# Mutating a nanobody against a STAS domain-containing protein

The target was a STAS domain-containing protein from Beijerinckiaceae: MGETQGNTAPSNRAQEPRRARIVELPAALDLKAAAPLVAELLACRGDELLVDASRVERLGGQCLQALMSAAMTWKADELPLAIVDASQDFIDGLRRFGVALEDLTDRDFTK

The starting nanobody (numbered sequentially, like the target) was: EVQLVESGGGLVQAGGSLRLSCVASGITLGDNGTAWYRQPPGNERDWVATIHKKYTLYADSVKGRFTVSRDNAKNTLYLQMNSLEPEDTATYYCWDRKEDIWGQGTLVTVSS

The predicted pose of the binder on its target:
């Protein structure tokens, strides 16, 4: 039994301390970014979350679905999630999908 | 060269107050996520608070008792700690997310 599976299991990284309770969205929120985004969001579950959308240049449907799912999850947990400093490209992306920024963010998060 | 230096730790009685400082050189604090963490003796490092731009976040265990603020002229982040409890005993660290660097820590001991 020389396998290292128990020492390197990726699922246990979701339990490691979250450093800043900030998720900074990458410039390209395309299909390849969706799985890493879901993983990062799930790693932050259980705490208030700040999502910085300032560097976003492209927004794809899979990543938008991940963000909408996160907004619903945090709301069900009764914890705030805020999208802050959204770039114009992010806002334009939301508009193209018919989603209002208000549907994703809790404006009372930073009171 | 980028550095973070914490100071202001010490011995304080339960119910007391203490203000920690984190002074940065080589970076601007708070605009790209700067956090306070603490490591109780024999335990893992726990998140305490974050400042990012004009936004602040707090762990539930410190909410209402601790306040993060900054002085941009001094490039300094403060952690004002009020109503201290023995469970707040820890080494407190400043961490900058952008550069992924930690300070050396400052020890806070709260006696009962």
């Amino acid at each position: 039994m020389g396998e290292t599976q128990g020492n390197t299991a990726p699922s246990n990284r979701a339990q490691e301390p979250r450093r800043a309770r900030i998720v900074e969205l990458p410039a390209a929120l395309d299909l390849k970014a969706a799985a890493p985004l879901v993983a990062e969001l799930l790693a932050c579950r259980g705490d208030e979350l700040l999502v910085d959308a300032s560097r976003v240049e492209r927004l794809g449907g899979q990543c938008l679905q991940a963000l909408m799912s996160a907004a619903m999850t945090w709301k069900a947990d009764e914890l705030p999630l805020a999208i802050v400093d959204a770039s114009q490209d992010f806002i334009d992306g939301l508009r193209r999908f018919g989603v209002a920024l208000e549907d994703l963010t809790d404006r009372d998060f930073t009171k | 060269e980028v550095q973070l230096v914490e100071s202001g730790g010490g011995l304080v009685q339960a119910g007391g107050s203490l203000r920690l400082s984190c002074v940065a050189s080589g970076i601007t604090l708070g605009d790209n996520g700067t956090a306070w963490y603490r490591q109780p003796p024999g335990n893992e490092r726990d998140w305490v608070a974050t400042i990012h731009k004009k936004y602040t976040l707090y762990a539930d265990s410190v909410k209402g008792r601790f306040t993060v603020s900054r002085d941009n002229a001094k490039n300094t982040l403060y952690l004002q700690m009020n109503s201290l409890e023995p469970e707040d005993t820890a080494t407190y660290y400043c961490w900058d997310r952008k550069e992924d660097i930690w300070g050396q820590g400052t020890l806070v001991t709260v006696s009962s």

Every structure and effect on binding described here came from computation rather than experiment.

## Mutant 1: p.Arg97Tyr

The CDR3 mutation p.Arg97Tyr was predicted to destabilize the complex greatly relative to the starting design. Binder Arg97 had lain against target Ile22 and Glu24, forming a salt bridge with the latter. Tyrosine cannot supply that positive charge, a plausible reason why the mutant could not be docked reliably.

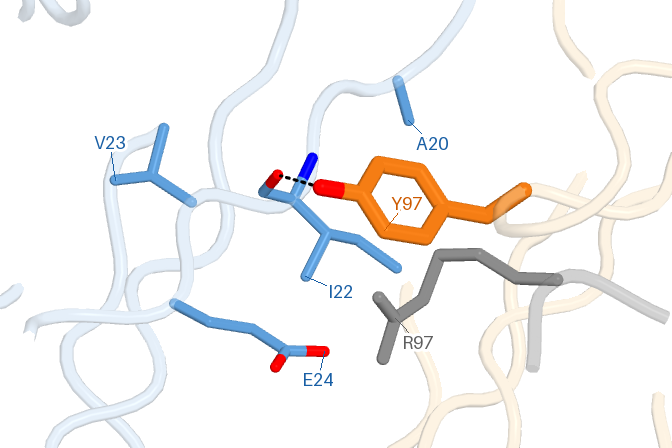
Position 97 in p.Arg97Tyr is shown near target Ile22 and Glu24, with the old side chain gray, the new one orange and target residues blue. Dashes in these pictures mark polar contacts in a single prediction; the description keeps to bonds found in a majority of the models.

## Mutant 2: p.Thr50Glu and p.His52Thr

Combining p.Thr50Glu and p.His52Thr in CDR2 gave a large predicted destabilization. Binder Thr50 had hydrogen-bonded to the backbone of target Ala20, while His52 had touched target Ile22 and Leu50 and hydrogen-bonded to target Asp52. No dependable binding mode remained. Glutamate may have brought charge too near a nonpolar surface, or threonine at 52 may have been too short.

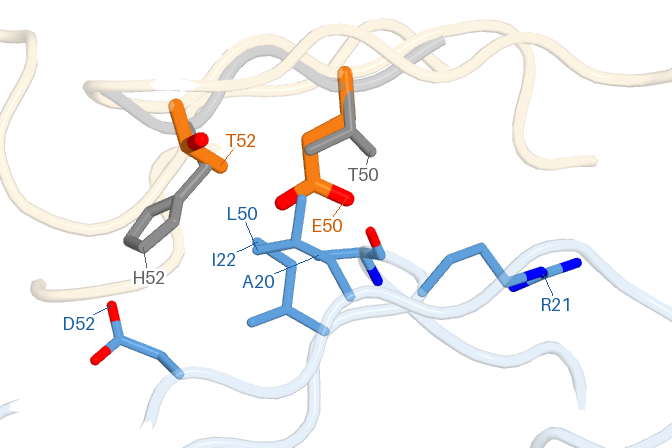
The p.Thr50Glu and p.His52Thr mutant is overlaid on the earlier pose, near target Ala20, Ile22, Leu50 and Asp52.

## Mutant 3: p.Trp95Leu

With p.Trp95Leu in CDR3, the complex was predicted to be far less stable. The binder's tryptophan had rested on target Arg19 and Ala20. Leucine is also hydrophobic but lacks the broad, flat ring, and the reduced surface may explain why the mutant's placement became uncertain.

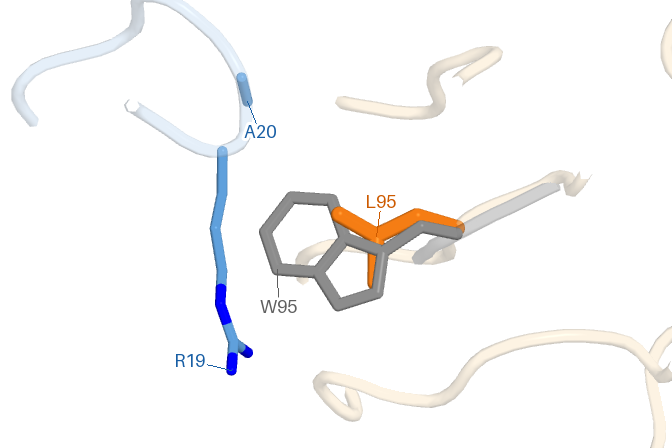
The p.Trp95Leu mutant is overlaid on the earlier pose, beside target Arg19 and Ala20.

## Mutant 4: p.His52Tyr and p.Lys98Tyr

Together, p.His52Tyr in CDR2 and p.Lys98Tyr in CDR3 were predicted to stabilize the complex greatly. Binder Tyr52 kept histidine's contacts with target Ile22 and Leu50 and its hydrogen bond to target Asp52, and now also packed against that aspartate. Neither residue at 98 touched the target consistently.

The nanobody shifted, moving its Trp47 from target Arg21 to Arg19 and Ala20 and pairing its Asp60 with target Arg18. The larger ring at 52 was the likelier contributor, but neither mutation was tested alone. Both were carried forward in the new running best.

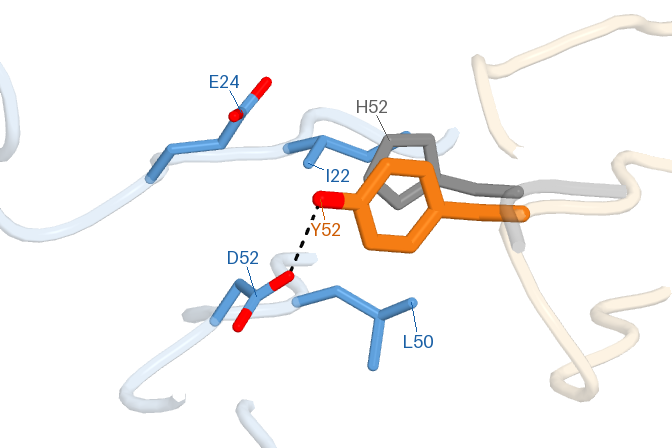
For p.His52Tyr, the old binder is overlaid on the new pose, near target Ile22, Leu50 and Asp52.

## Mutant 5: p.Arg97Phe

A large loss of predicted stability followed p.Arg97Phe. In the running best, binder Arg97 packed against target Ile22, hydrogen-bonded to its backbone and formed a salt bridge with target Glu24. Phenylalanine can make neither polar interaction, and no credible pose emerged. As with tyrosine, aromatic bulk apparently could not replace the guanidinium group.

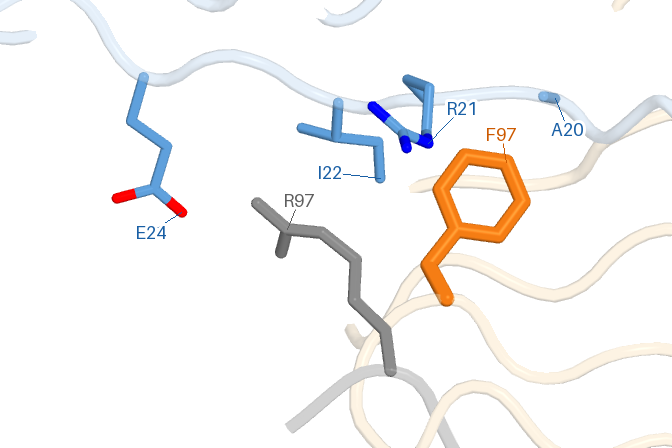
The p.Arg97Phe site is shown with target Ala20, Arg21, Ile22 and Glu24.

## Mutant 6: p.Thr50Ile

The mutation p.Thr50Ile was predicted to destabilize the complex. Binder Thr50 by now only grazed target Ala20, whereas isoleucine packed against target Ile22. However, the pose changed and binder Tyr55 lost contact with target Thr110. The extra bulk may have disturbed the fit more than the new hydrophobic contact helped it.

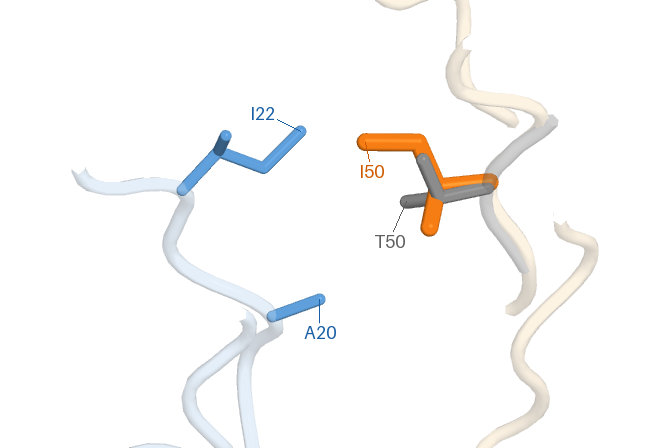
For p.Thr50Ile, the old binder is overlaid on the new pose, beside target Ala20 and Ile22.

## Mutant 7: p.Tyr52Phe and p.Thr56Gly

The CDR2 pair p.Tyr52Phe and p.Thr56Gly was predicted to destabilize the complex severely, leaving no reliable pose. Phenylalanine lacks the hydroxyl that binder Tyr52 could offer target Asp52. Binder Thr56 had only brushed target Phe109 and Thr110, although glycine could have loosened the loop. The missing hydrogen bond was a reasonable suspect, but the two effects were not separated.

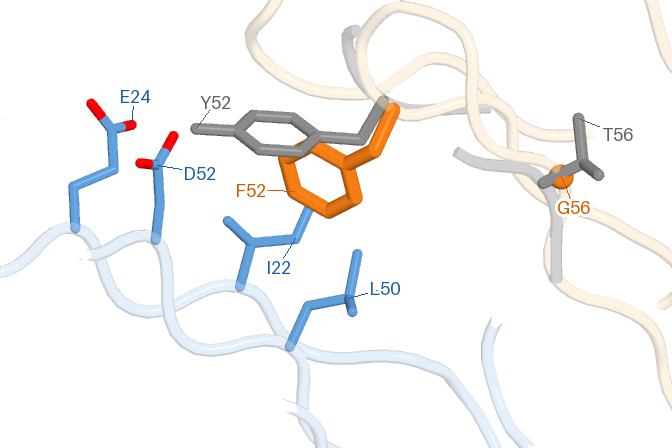
The p.Tyr52Phe and p.Thr56Gly mutant is overlaid on the earlier pose, near target Ile22, Leu50 and Asp52.

## Mutant 8: p.Thr56His

Predicted stability was essentially unchanged by p.Thr56His. Histidine gave up threonine's marginal contacts with target Phe109 and Thr110, while a shift brought binder Trp47 against target Phe109. The side chain at 56 seemed to contribute little, and the running best was retained.

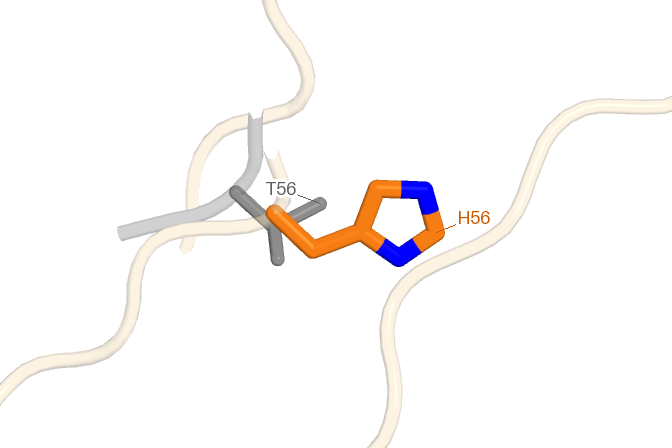
The p.Thr56His site is shown, with no target residue close enough to draw.

## Mutant 9: p.Thr56Ala

The mutation p.Thr56Ala was predicted neither to stabilize nor to destabilize the complex appreciably. Alanine made no lasting target contact. Tolerance of both a larger and a smaller residue suggested that mutant 7 had suffered from the change at 52 or from glycine's flexibility, rather than from losing threonine's contacts.

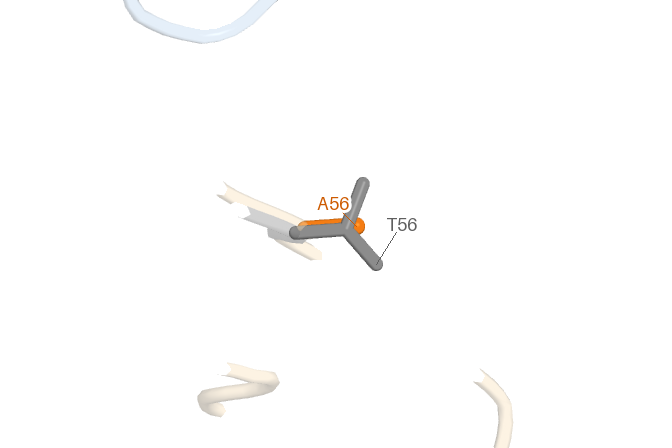
The p.Thr56Ala site is shown, with no target residue within drawing range.

## Mutant 10: p.Gly33Arg

In CDR1, p.Gly33Arg was predicted to destabilize the complex greatly. Where glycine had scarcely reached target Ile22, arginine packed against it, hydrogen-bonded to its backbone and formed a salt bridge with target Glu24. These were the partners that binder Arg97 used in the running best, so the two arginines may have competed.

In the altered pose, binder Tyr52 lost target Leu50, and binder Tyr55 lost a hydrogen bond to the backbone of target Asp85. New contacts, including those with target Arg21, apparently did not compensate.

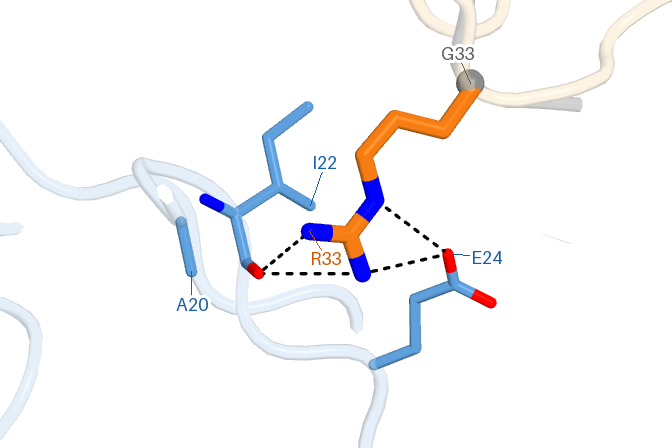
For p.Gly33Arg, the old binder is overlaid on the new pose, near target Ala20, Ile22 and Glu24.

## Mutant 11: p.Gly33Ser

The complex was predicted to be about equally stable with p.Gly33Ser. Serine, like glycine, only skimmed target Ile22. The pose moved and binder Asp60 lost its salt bridge to target Arg18, at no evident cost. Position 33 seemed to have room for a small side chain, but serine was not carried forward.

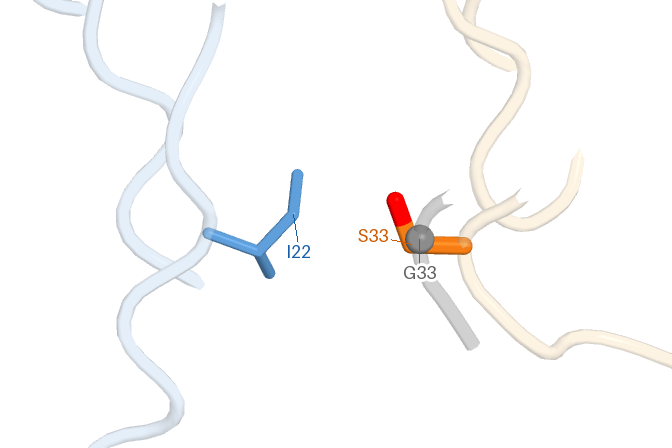
The p.Gly33Ser site is shown beside target Ile22.

## Mutant 12: p.Glu99Tyr

Introducing p.Glu99Tyr into CDR3 had little effect on predicted stability. Although the pose shifted, neither glutamate nor tyrosine engaged the target persistently, so the added ring presumably had nothing to bury. The running best stood.

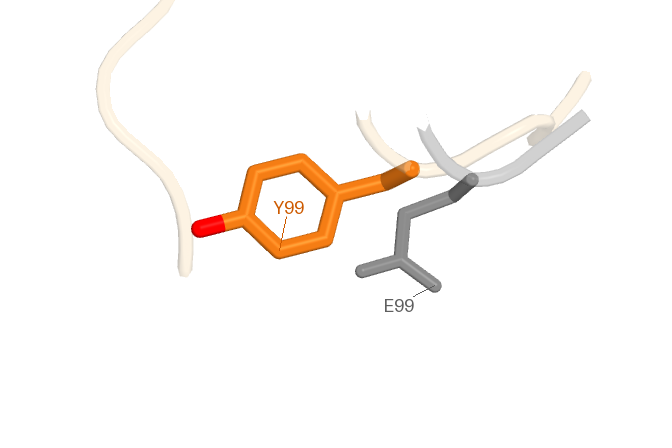
The p.Glu99Tyr site is shown, with no target residue near enough to include.

## Mutant 13: p.Asp100Trp

The CDR3 mutation p.Asp100Trp was predicted to stabilize the complex. Binder Asp100 had paired with target Arg19 in the starting design but had no consistent partner in the running best. Tryptophan reached target Gln15 and Glu16.

As the nanobody resettled, its Tyr37 and Trp95 met target Pro17, and Tyr37 hydrogen-bonded to the backbone of target Arg18, while binder Asp60 lost its salt bridge to that arginine. The large ring probably helped by extending the interface along this segment. This mutant became the running best.

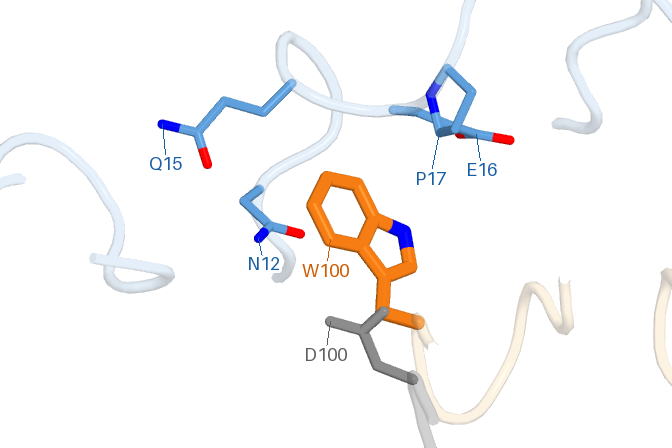
The p.Asp100Trp site is shown with target Asn12, Gln15, Glu16 and Pro17.

## Mutant 14: p.Tyr55Leu and p.Leu57Met

Predicted stability fell sharply with p.Tyr55Leu and p.Leu57Met in CDR2. Binder Leu55 retained contact with target Val84 and Thr110 but lost tyrosine's packing and hydrogen bond with target Asp85. Binder Met57 kept target Leu50 and Phe109 but lost Thr110. Either loss could have mattered, and polar contacts gained in the shifted pose, such as binder Glu44 with target Arg18, did not appear to offset them.

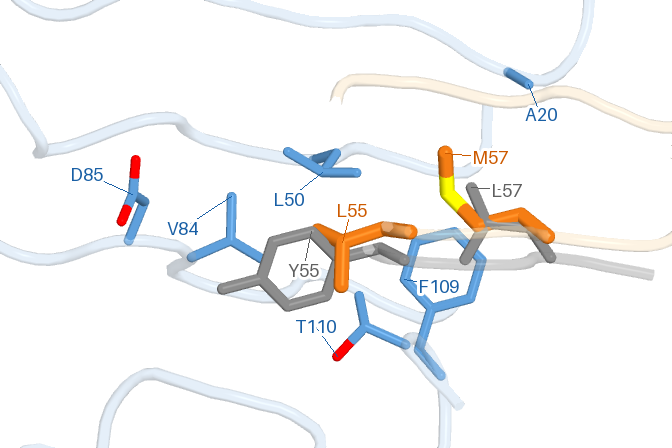
The p.Tyr55Leu and p.Leu57Met sites are shown with target Leu50, Val84, Asp85, Phe109 and Thr110.

## Mutant 15: p.Tyr52Arg and p.Thr56Arg

The double mutation p.Tyr52Arg and p.Thr56Arg was predicted to destabilize the complex greatly, and no convincing pose was found. Arginine might in principle pair with target Asp52, but it replaced a ring that also covered target Ile22 and Leu50. Binder Thr56 had only grazed target Phe109 and had tolerated histidine and alanine, making position 52 the likelier, though unproven, cause.

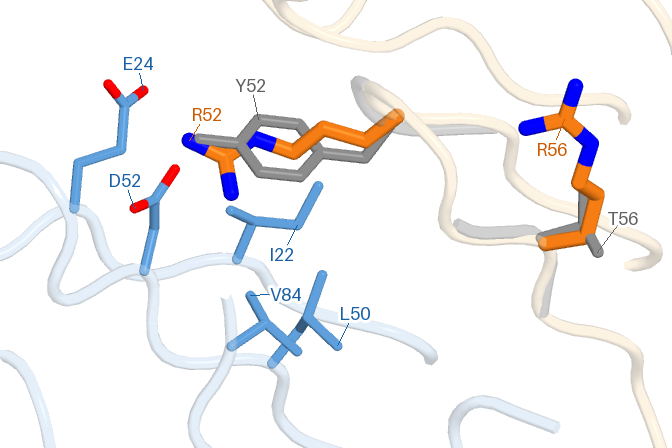
The p.Tyr52Arg and p.Thr56Arg mutant is overlaid on the earlier pose, near target Ile22, Leu50 and Asp52.

## Mutant 16: p.Lys53Asn and p.Leu57Gln

With p.Lys53Asn and p.Leu57Gln in CDR2, the predicted destabilization was large and the binding mode uncertain. Binder Lys53 had formed salt bridges with target Asp52 and Asp85 and a hydrogen bond to target Ser54. Binder Leu57 had nestled against target Leu50, Phe109 and Thr110. The amides removed a complementary charge at one site and added polarity at a largely hydrophobic one; either might have sufficed.

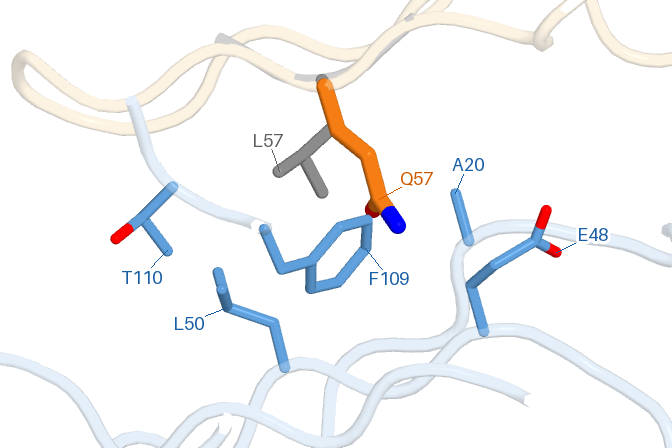
For p.Leu57Gln, the mutant is overlaid on the earlier pose, near target Leu50, Phe109 and Thr110.

## Mutant 17: p.Tyr55His

The CDR2 mutation p.Tyr55His was predicted to stabilize the complex. Histidine preserved the packing against target Val84 and Asp85 and the hydrogen bond to Asp85, which leucine had lacked, but released target Thr110. Binder Trp47 gained contact with target Glu48 as the pose adjusted. A compact polar ring may have fitted better, although the contacts alone did not clearly explain the gain. The mutation was kept.

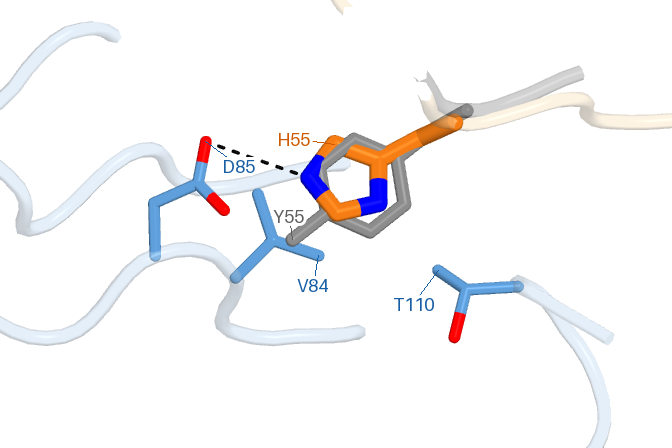
The p.Tyr55His site is shown with target Val84, Asp85 and Thr110.

## What the target favors in a binder

The best design overall was mutant 17, carrying p.His52Tyr, p.Tyr55His, p.Lys98Tyr and p.Asp100Trp. Its interface was modelled with confidence, and it was predicted to form a far more stable complex than the starting nanobody.

Its sequence was: EVQLVESGGGLVQAGGSLRLSCVASGITLGDNGTAWYRQPPGNERDWVATIYKKHTLYADSVKGRFTVSRDNAKNTLYLQMNSLEPEDTATYYCWDRYEWIWGQGTLVTVSS

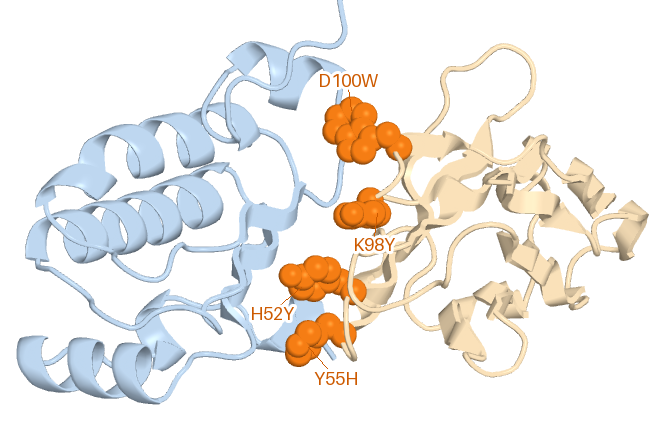
The final complex is shown with the target pale blue, the binder pale orange and side chains differing from the start as orange spheres.

The predictions favored positive charges facing the target's acidic residues: binder Arg97 at target Glu24 and, on less direct evidence, binder Lys53 at target Asp52 and Asp85. They also favored rings that both pack and hydrogen-bond, with binder Tyr52 spanning target Ile22, Leu50 and Asp52, and binder His55 meeting target Val84 and Asp85. Binder Leu57 supplied a nonpolar partner for target Leu50 and Phe109.

Along the target segment from Gln15 to Ala20, the models favored large aromatics at binder positions 95 and 100. Framework residues Tyr37, Asp46, Trp47 and Trp102 also contacted this stretch, although they were never mutated.

The predictions argued against aromatics at binder position 97, shrinking Trp95, and bulky residues at 33 or 50, even when these made new contacts. Mutants lacking the hydrogen-bonding ring at 52 or 55 also fared poorly, though always alongside a second mutation. Single changes at 56 and 99, at or beyond the edge of the interface, offered no predicted gain.